Researcher: The surface this antibody Fv covers is a mostly helical patch, bordered by strands, on a bacterial ABM domain-containing protein.

The target sequence is: MSITVNLYYSGINGNARKFAEEMENSGTAAAIRNEDGNEKYEYFFPMNDPETVLLIDSWRDQNAIDAHHASPMMTTIAHLRNKYDLHMKVERYVSDTVEVPSSDVKFIRE

The starting Fv is: VH: QVQLQESGPGLVKPSQTLSLTCSFSGFSVSPWYAAYGWIRQPSGKGLEWLAHIYSGPAAYYNPSLKSRLTISKDTSKNQVSLKITSVTAADTAVYFCARLDNYDLNFDSWGQGTLVTVSS VL: DIQMTQSTSSLSASVGDRVTITCRASQSIIDGLNWYQQKPGKAVKLLIYWASRLESGVPSRFSGSGSGTDYTLTISSLQQEDFATYFCQQHYDKPYTFGQGTKLEIK

Co-folded model of the target and the binder:
Amino acid sequence: MSITVNLYYSGINGNARKFAEEMENSGTAAAIRNEDGNEKYEYFFPMNDPETVLLIDSWRDQNAIDAHHASPMMTTIAHLRNKYDLHMKVERYVSDTVEVPSSDVKFIRE
Amino acid sequence: QVQLQESGPGLVKPSQTLSLTCSFSGFSVSPWYAAYGWIRQPSGKGLEWLAHIYSGPAAYYNPSLKSRLTISKDTSKNQVSLKITSVTAADTAVYFCARLDNYDLNFDSWGQGTLVTVSS
Amino acid sequence: DIQMTQSTSSLSASVGDRVTITCRASQSIIDGLNWYQQKPGKAVKLLIYWASRLESGVPSRFSGSGSGTDYTLTISSLQQEDFATYFCQQHYDKPYTFGQGTKLEIK
């Protein structure tokens, strides 16, 4: 079952958004999306909180997460978090559905 | 409060397999963002990282010792184990288990250590 | 592998002294450095992470500084309970490696 982790990064002086921009602009986020078992790695900005960035981080299973945590990518991410002095709140979810409901399929684009 | 406690044989003969166990207490669920592992210290010497195991079955070993090490986890017993094959006197050390925080990359919780002596 | 060197193996000091312990990496580790305190028969304690960040519950008399290859741990006013062995550890590249330790003894 897929695992989704919501990471809320918060900081000061716009540092959370700068972190997300550097993750994208350096190609680090793209590289993570290409890791085996990554299903999503996307940054979102709360409409009314300029100091928080949400990362939605989805993986096929725990083995995929373990491989990510063992990779050199974690050192890169950790240095960037330290550079921007971010605080992180983490929420972990397991998908309760294996398939898209048939009534919804026609609204979903590939 | 997380507590880690090492358990080991005390004395092992050369060429045998050394087995160590680390028991966790004081936490309800192992954090999925942590790894658990082993660090050793020969008498009067520095610390040497040996191996750690992640929340799932994935493990990472010190390359200089990899051929002799096996780390495993038993979640039903809340335990992590290390085996070292073909031991010699050079494996005499205090063995610590520790938790690695995968985000800040530090060993934030340690056991008290257990002495293992390799002697005839 | 990245070598971590603590050139001083033993240091004598008195309660109230300011003490500095040094650690040198064989290459730049870009603040990827932790400091630990070890006392005989006790669990090792994390003091400083990311070279300068104080771990929760650690007294403010402990501080870390440095950059690149050269890092220091400072105890601003030594207390009785601070007599211990101190280790640095790099986490820039695997395998993670430790300094040889500096034992701080009562003068």

Modeller: All structures and outcomes here are computed predictions, not measurements. Binder residues carry HC or LC for the heavy or light chain, and unlabelled residues are the target's. Numbering is sequential along each chain.

Researcher: The first trial is HC S55A/LC R53N. HC S55 grazes Q62 and D66, while LC R53 hydrogen-bonds to N82 and forms a salt bridge with D85. Where does the variant stand against the start?

Modeller: Ahead in predicted binding, so it becomes the template, the design that further edits build on. HC A55 still grazes the same residues, and LC N53 keeps a bond to N82 but loses D85. Elsewhere, HC D104 gains a salt bridge with R81, HC L105 meets T75, and LC I30 rests against H79. These gains may outweigh the loss, though neither edit can be credited alone.

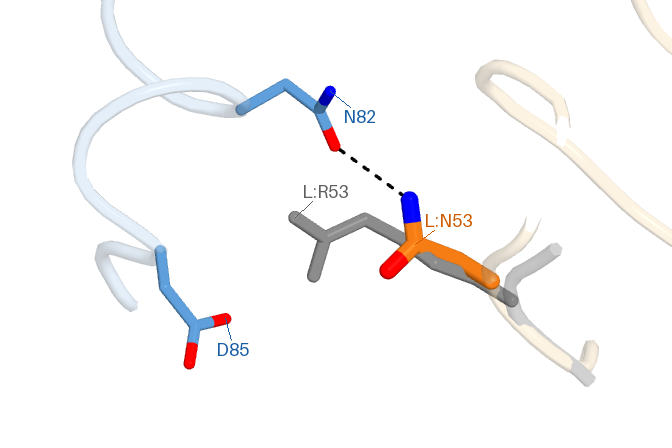
LC R53N is shown with the old side chain gray, the new one orange, and target N82 and D85 blue. Each close-up shows one of several predicted models, with close polar atoms joined by dashes; the description keeps to bonds found in a majority of the models.

Researcher: HC Y54 lies against D66, H69 and A70. Is HC Y54L favourable or unfavourable?

Modeller: Strongly unfavourable in the prediction, with no reliable placement of the binder. Leucine probably cannot replace the broad, flat ring against this helix.

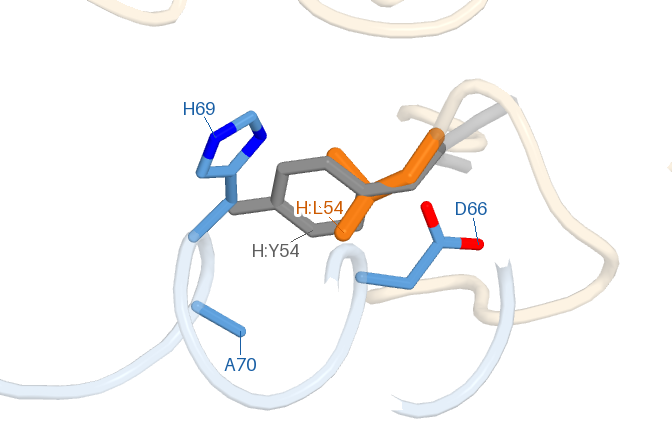
HC Y54L is shown beside target D66, H69 and A70.

Researcher: HC W32 covers V5, V90 and R92, and HC N102 hydrogen-bonds to H69. Where does HC W32E/HC N102S land relative to the template?

Modeller: On par, as modelled, so the template stays. HC E32 keeps only R92, HC S102 touches H69 without the bond, and HC A58 leaves D66. New packing by HC Y33 against V90, and by HC Y103 against H69 and V90, may compensate.

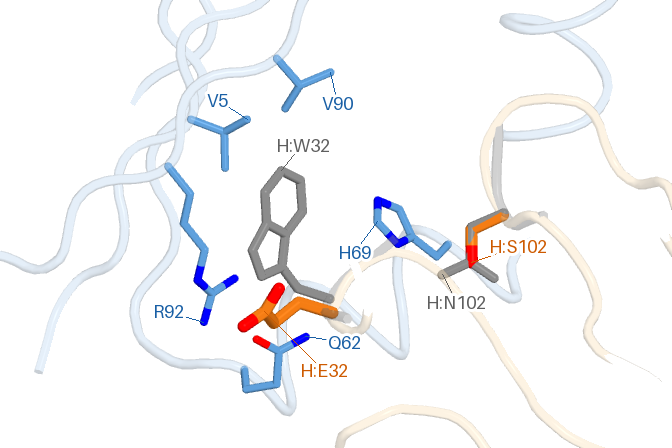
HC W32E/HC N102S is shown with target V5, H69, V90 and R92.

Researcher: HC Y60 rests on A70. Is HC Y60F going to bind worse?

Modeller: No, it is expected to bind about equally, and is not kept. Phenylalanine makes no lasting contact, suggesting that this touch on A70 contributes little.

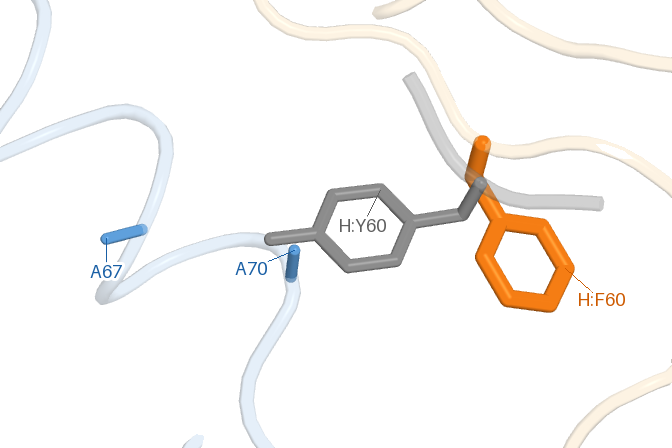
HC Y60F is shown near target A67 and A70.

Researcher: How does HC Y54K/HC N102Y affect recognition? It replaces the ring over D66, H69 and A70, and the amide bonded to H69.

Modeller: Predicted recognition suffers greatly. The complex is too uncertain to read contacts from. Losing the HC Y54 ring could suffice, given the leucine result, but the bulk of HC Y102 may also matter.

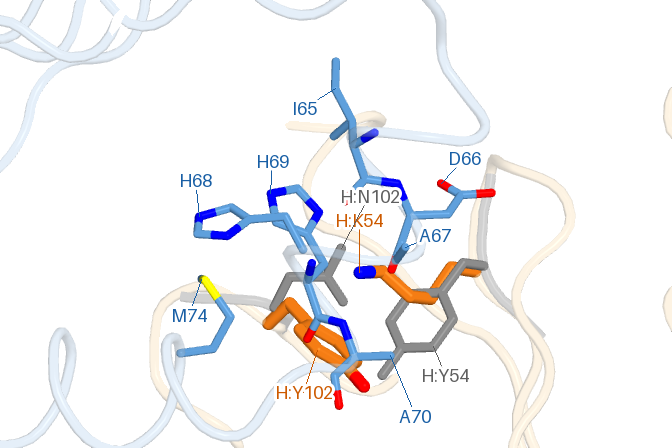
HC Y54K/HC N102Y is laid onto the template's pose, near target D66, H69, A70 and M74.

Researcher: HC Y54W/LC N53G changes that same ring and removes the side chain bonded to N82. Where does it stand?

Modeller: Far behind the template in predicted binding, again without a trustworthy pose. Tryptophan may be too large for a site that suits tyrosine, although the glycine's share cannot be separated.

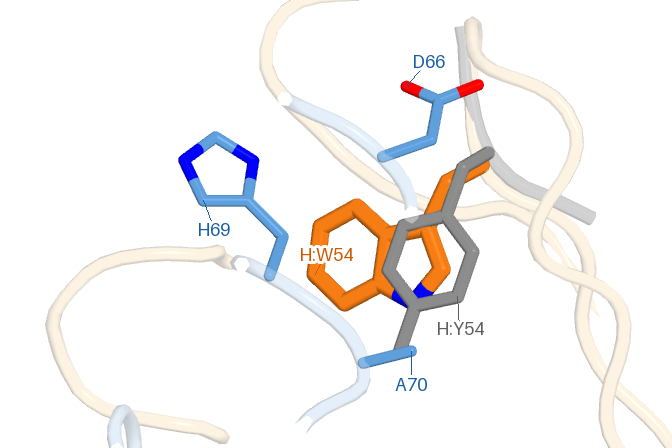
HC Y54W is laid onto the template's pose, beside target D66, H69 and A70.

Researcher: HC W32 contacts V5, V90 and R92, and HC L105 contacts T75 and A78. Is HC W32Q/HC L105H favourable or unfavourable?

Modeller: Unfavourable, as computed. HC Q32 retains only R92, HC H105 moves to M74, and HC Y33 picks up V90. Since an earlier pair tolerates losing the tryptophan, suspicion falls on putting polar histidine in leucine's place, but that is an inference.

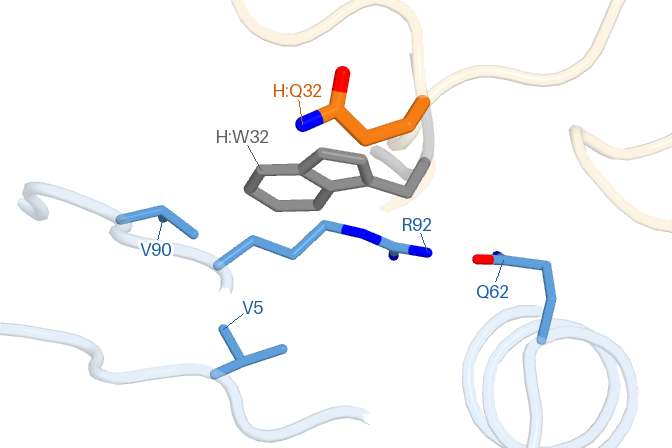
HC W32Q is shown with target V5, Q62, V90 and R92.

Researcher: Where does HC L105Y land, changing only that leucine against T75 and A78?

Modeller: Below the template in the prediction. Tyrosine touches M74 and T75 and hydrogen-bonds to the H69 backbone, but gives up A78. A compact aliphatic side chain seems to fit better than either ring, even one that adds a bond.

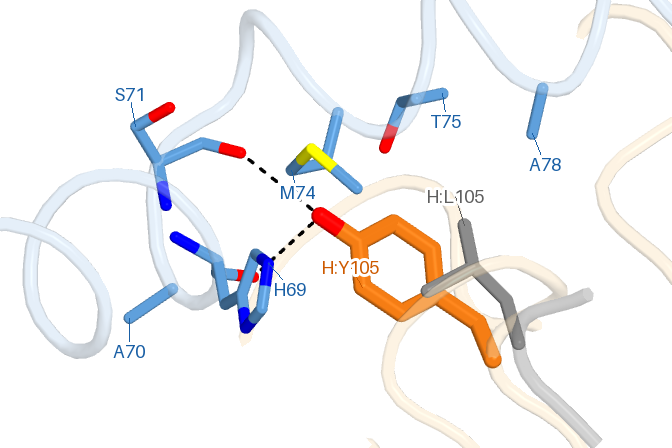
HC L105Y is shown among target H69, M74, T75 and A78.

Researcher: LC I30 leans on H79. Is LC I30Q going to bind worse?

Modeller: No, modelled binding is about equal, and the template stands. Glutamine only brushes H79, and the salt bridge from HC D104 to R81 disappears, so neither contact looks decisive.

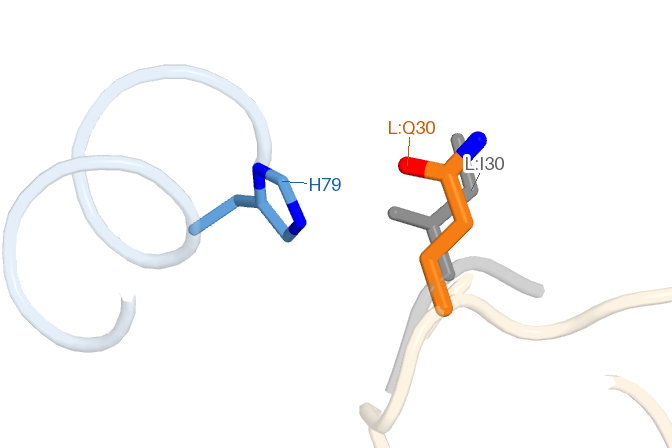
LC I30Q is shown beside target H79.

Researcher: HC G56 hydrogen-bonds to D66 through its backbone. What does HC G56A do to recognition?

Modeller: Predicted recognition is essentially the same, so glycine stays. Alanine sits against D66 and A67, and the binder shifts. HC W32 loses R92 and HC Y54 loses D66 and H69, while HC Y33 meets H69, and HC Y60 and HC N102 bond to the backbones of A70 and H69, respectively. The changes may cancel.

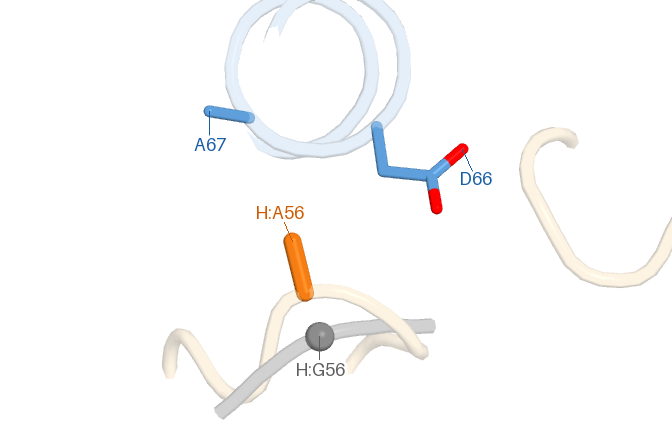
HC G56A is shown near target D66 and A67, with the old binder laid onto the new pose.

Researcher: HC A58 touches D66. Where does HC A58T stand against the template?

Modeller: Ahead in predicted binding, and it is carried forward. Threonine keeps the packing and hydrogen-bonds to D66 through both backbone and side chain. Its small hydroxyl-bearing side chain probably suits the aspartate better than a methyl group does.

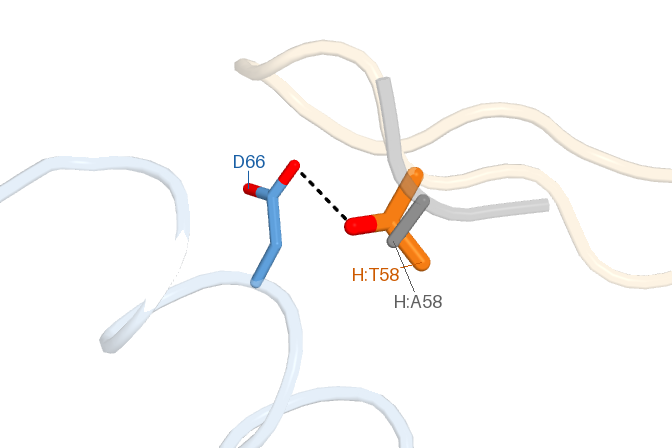
HC A58T is shown beside target D66.

Researcher: HC N102 both touches and hydrogen-bonds to H69. Is HC N102H favourable or unfavourable?

Modeller: It is predicted to be unfavourable. Histidine keeps both interactions, while HC Y60 gains A70 and HC Y103 gains V90, so the contacts do not explain the decline.

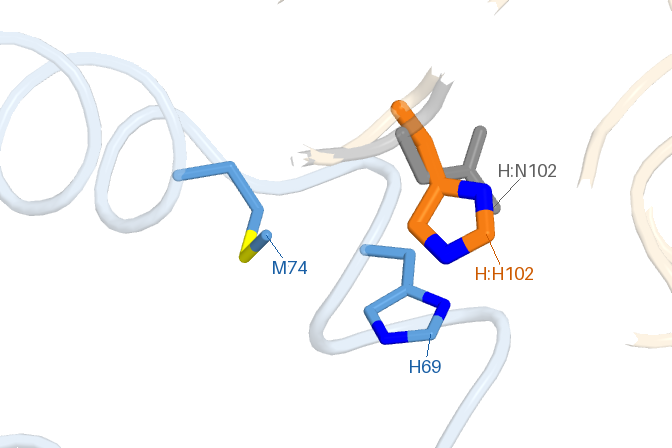
HC N102H is shown with target H69 and M74.

Researcher: LC H91 just skims T75. Where does LC H91P land?

Modeller: Above the template, as modelled, and it becomes the new one. Proline also only skims T75, but HC Y60 now meets A70, HC L105 reaches M74, and LC D31 hydrogen-bonds to H79. The benefit looks indirect, perhaps because proline constrains its loop or leaves neighbouring loops room to settle.

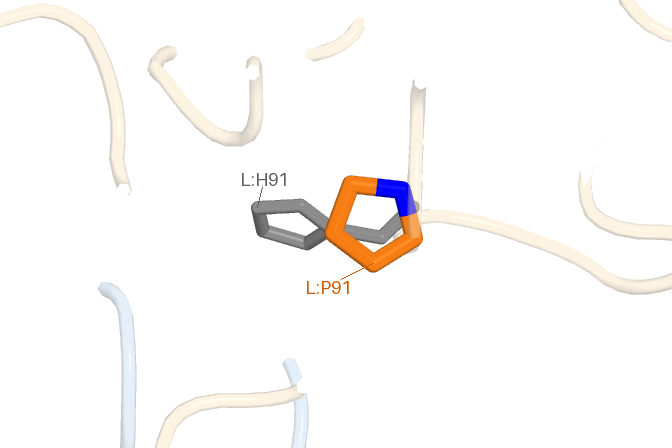
LC H91P is shown with no target residue near enough to draw.

Researcher: HC P57 sits against N63. Is HC P57D going to bind worse?

Modeller: No, about equally by prediction, so proline remains. Aspartate trades N63 for a bond from its backbone to D66, and LC W50 loses its packing against N82, apparently an even exchange.

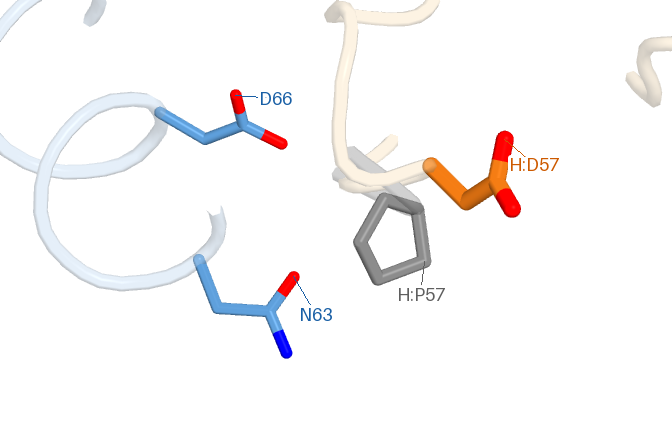
HC P57D is shown with target N63 and D66.

Researcher: HC Y33 has no consistent contact with the target. How does HC Y33G affect recognition?

Modeller: Computed recognition is essentially unchanged, and the edit is not kept. Glycine only grazes H69, and the ring seems dispensable in this template.

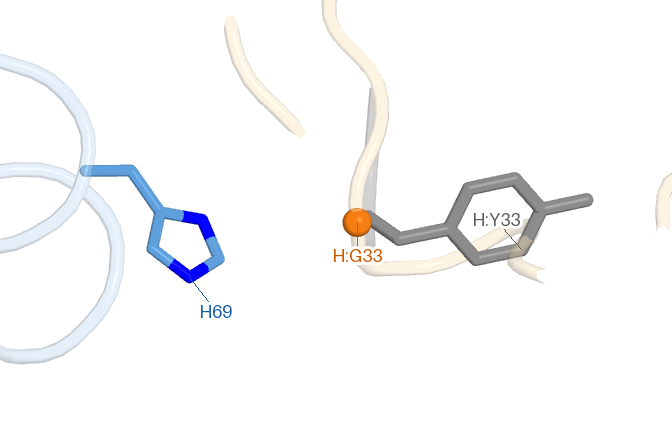
HC Y33G is shown near target H69.

Researcher: Which design is best overall?

Modeller: The one carrying HC S55A/HC A58T/LC R53N/LC H91P. Its predicted binding is far better than the start's, and its interface is modelled with confidence.

Its sequence is: VH: QVQLQESGPGLVKPSQTLSLTCSFSGFSVSPWYAAYGWIRQPSGKGLEWLAHIYAGPTAYYNPSLKSRLTISKDTSKNQVSLKITSVTAADTAVYFCARLDNYDLNFDSWGQGTLVTVSS VL: DIQMTQSTSSLSASVGDRVTITCRASQSIIDGLNWYQQKPGKAVKLLIYWASNLESGVPSRFSGSGSGTDYTLTISSLQQEDFATYFCQQPYDKPYTFGQGTKLEIK

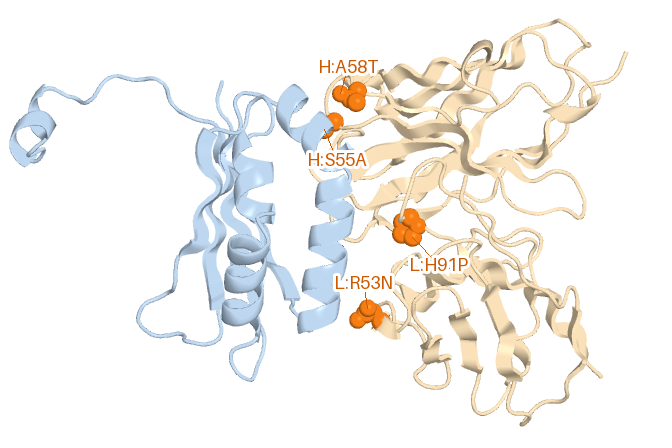
The whole final complex is shown with the target pale blue, the binder pale orange, and side chains differing from the start as orange spheres.

Researcher: What does this target want from a binder?

Modeller: The predictions favour tyrosine at HC 54 across D66, H69 and A70, threonine at HC 58 bonding to D66, a small polar residue at HC 102 beside H69, and leucine at HC 105 against M74 and T75. They also favour proline at LC 91 and, as a pair, alanine at HC 55 with asparagine at LC 53. Two aromatics make broad contacts but are never varied: HC Y103 against L7, M74 and M88, and LC W50 against T75, A78, H79 and N82.

There appears to be some latitude at HC 33, HC 56, HC 57, HC 60 and LC 30. The predictions argue against replacing HC Y54, and against putting rings at HC 102 or HC 105, even when they offer extra contacts.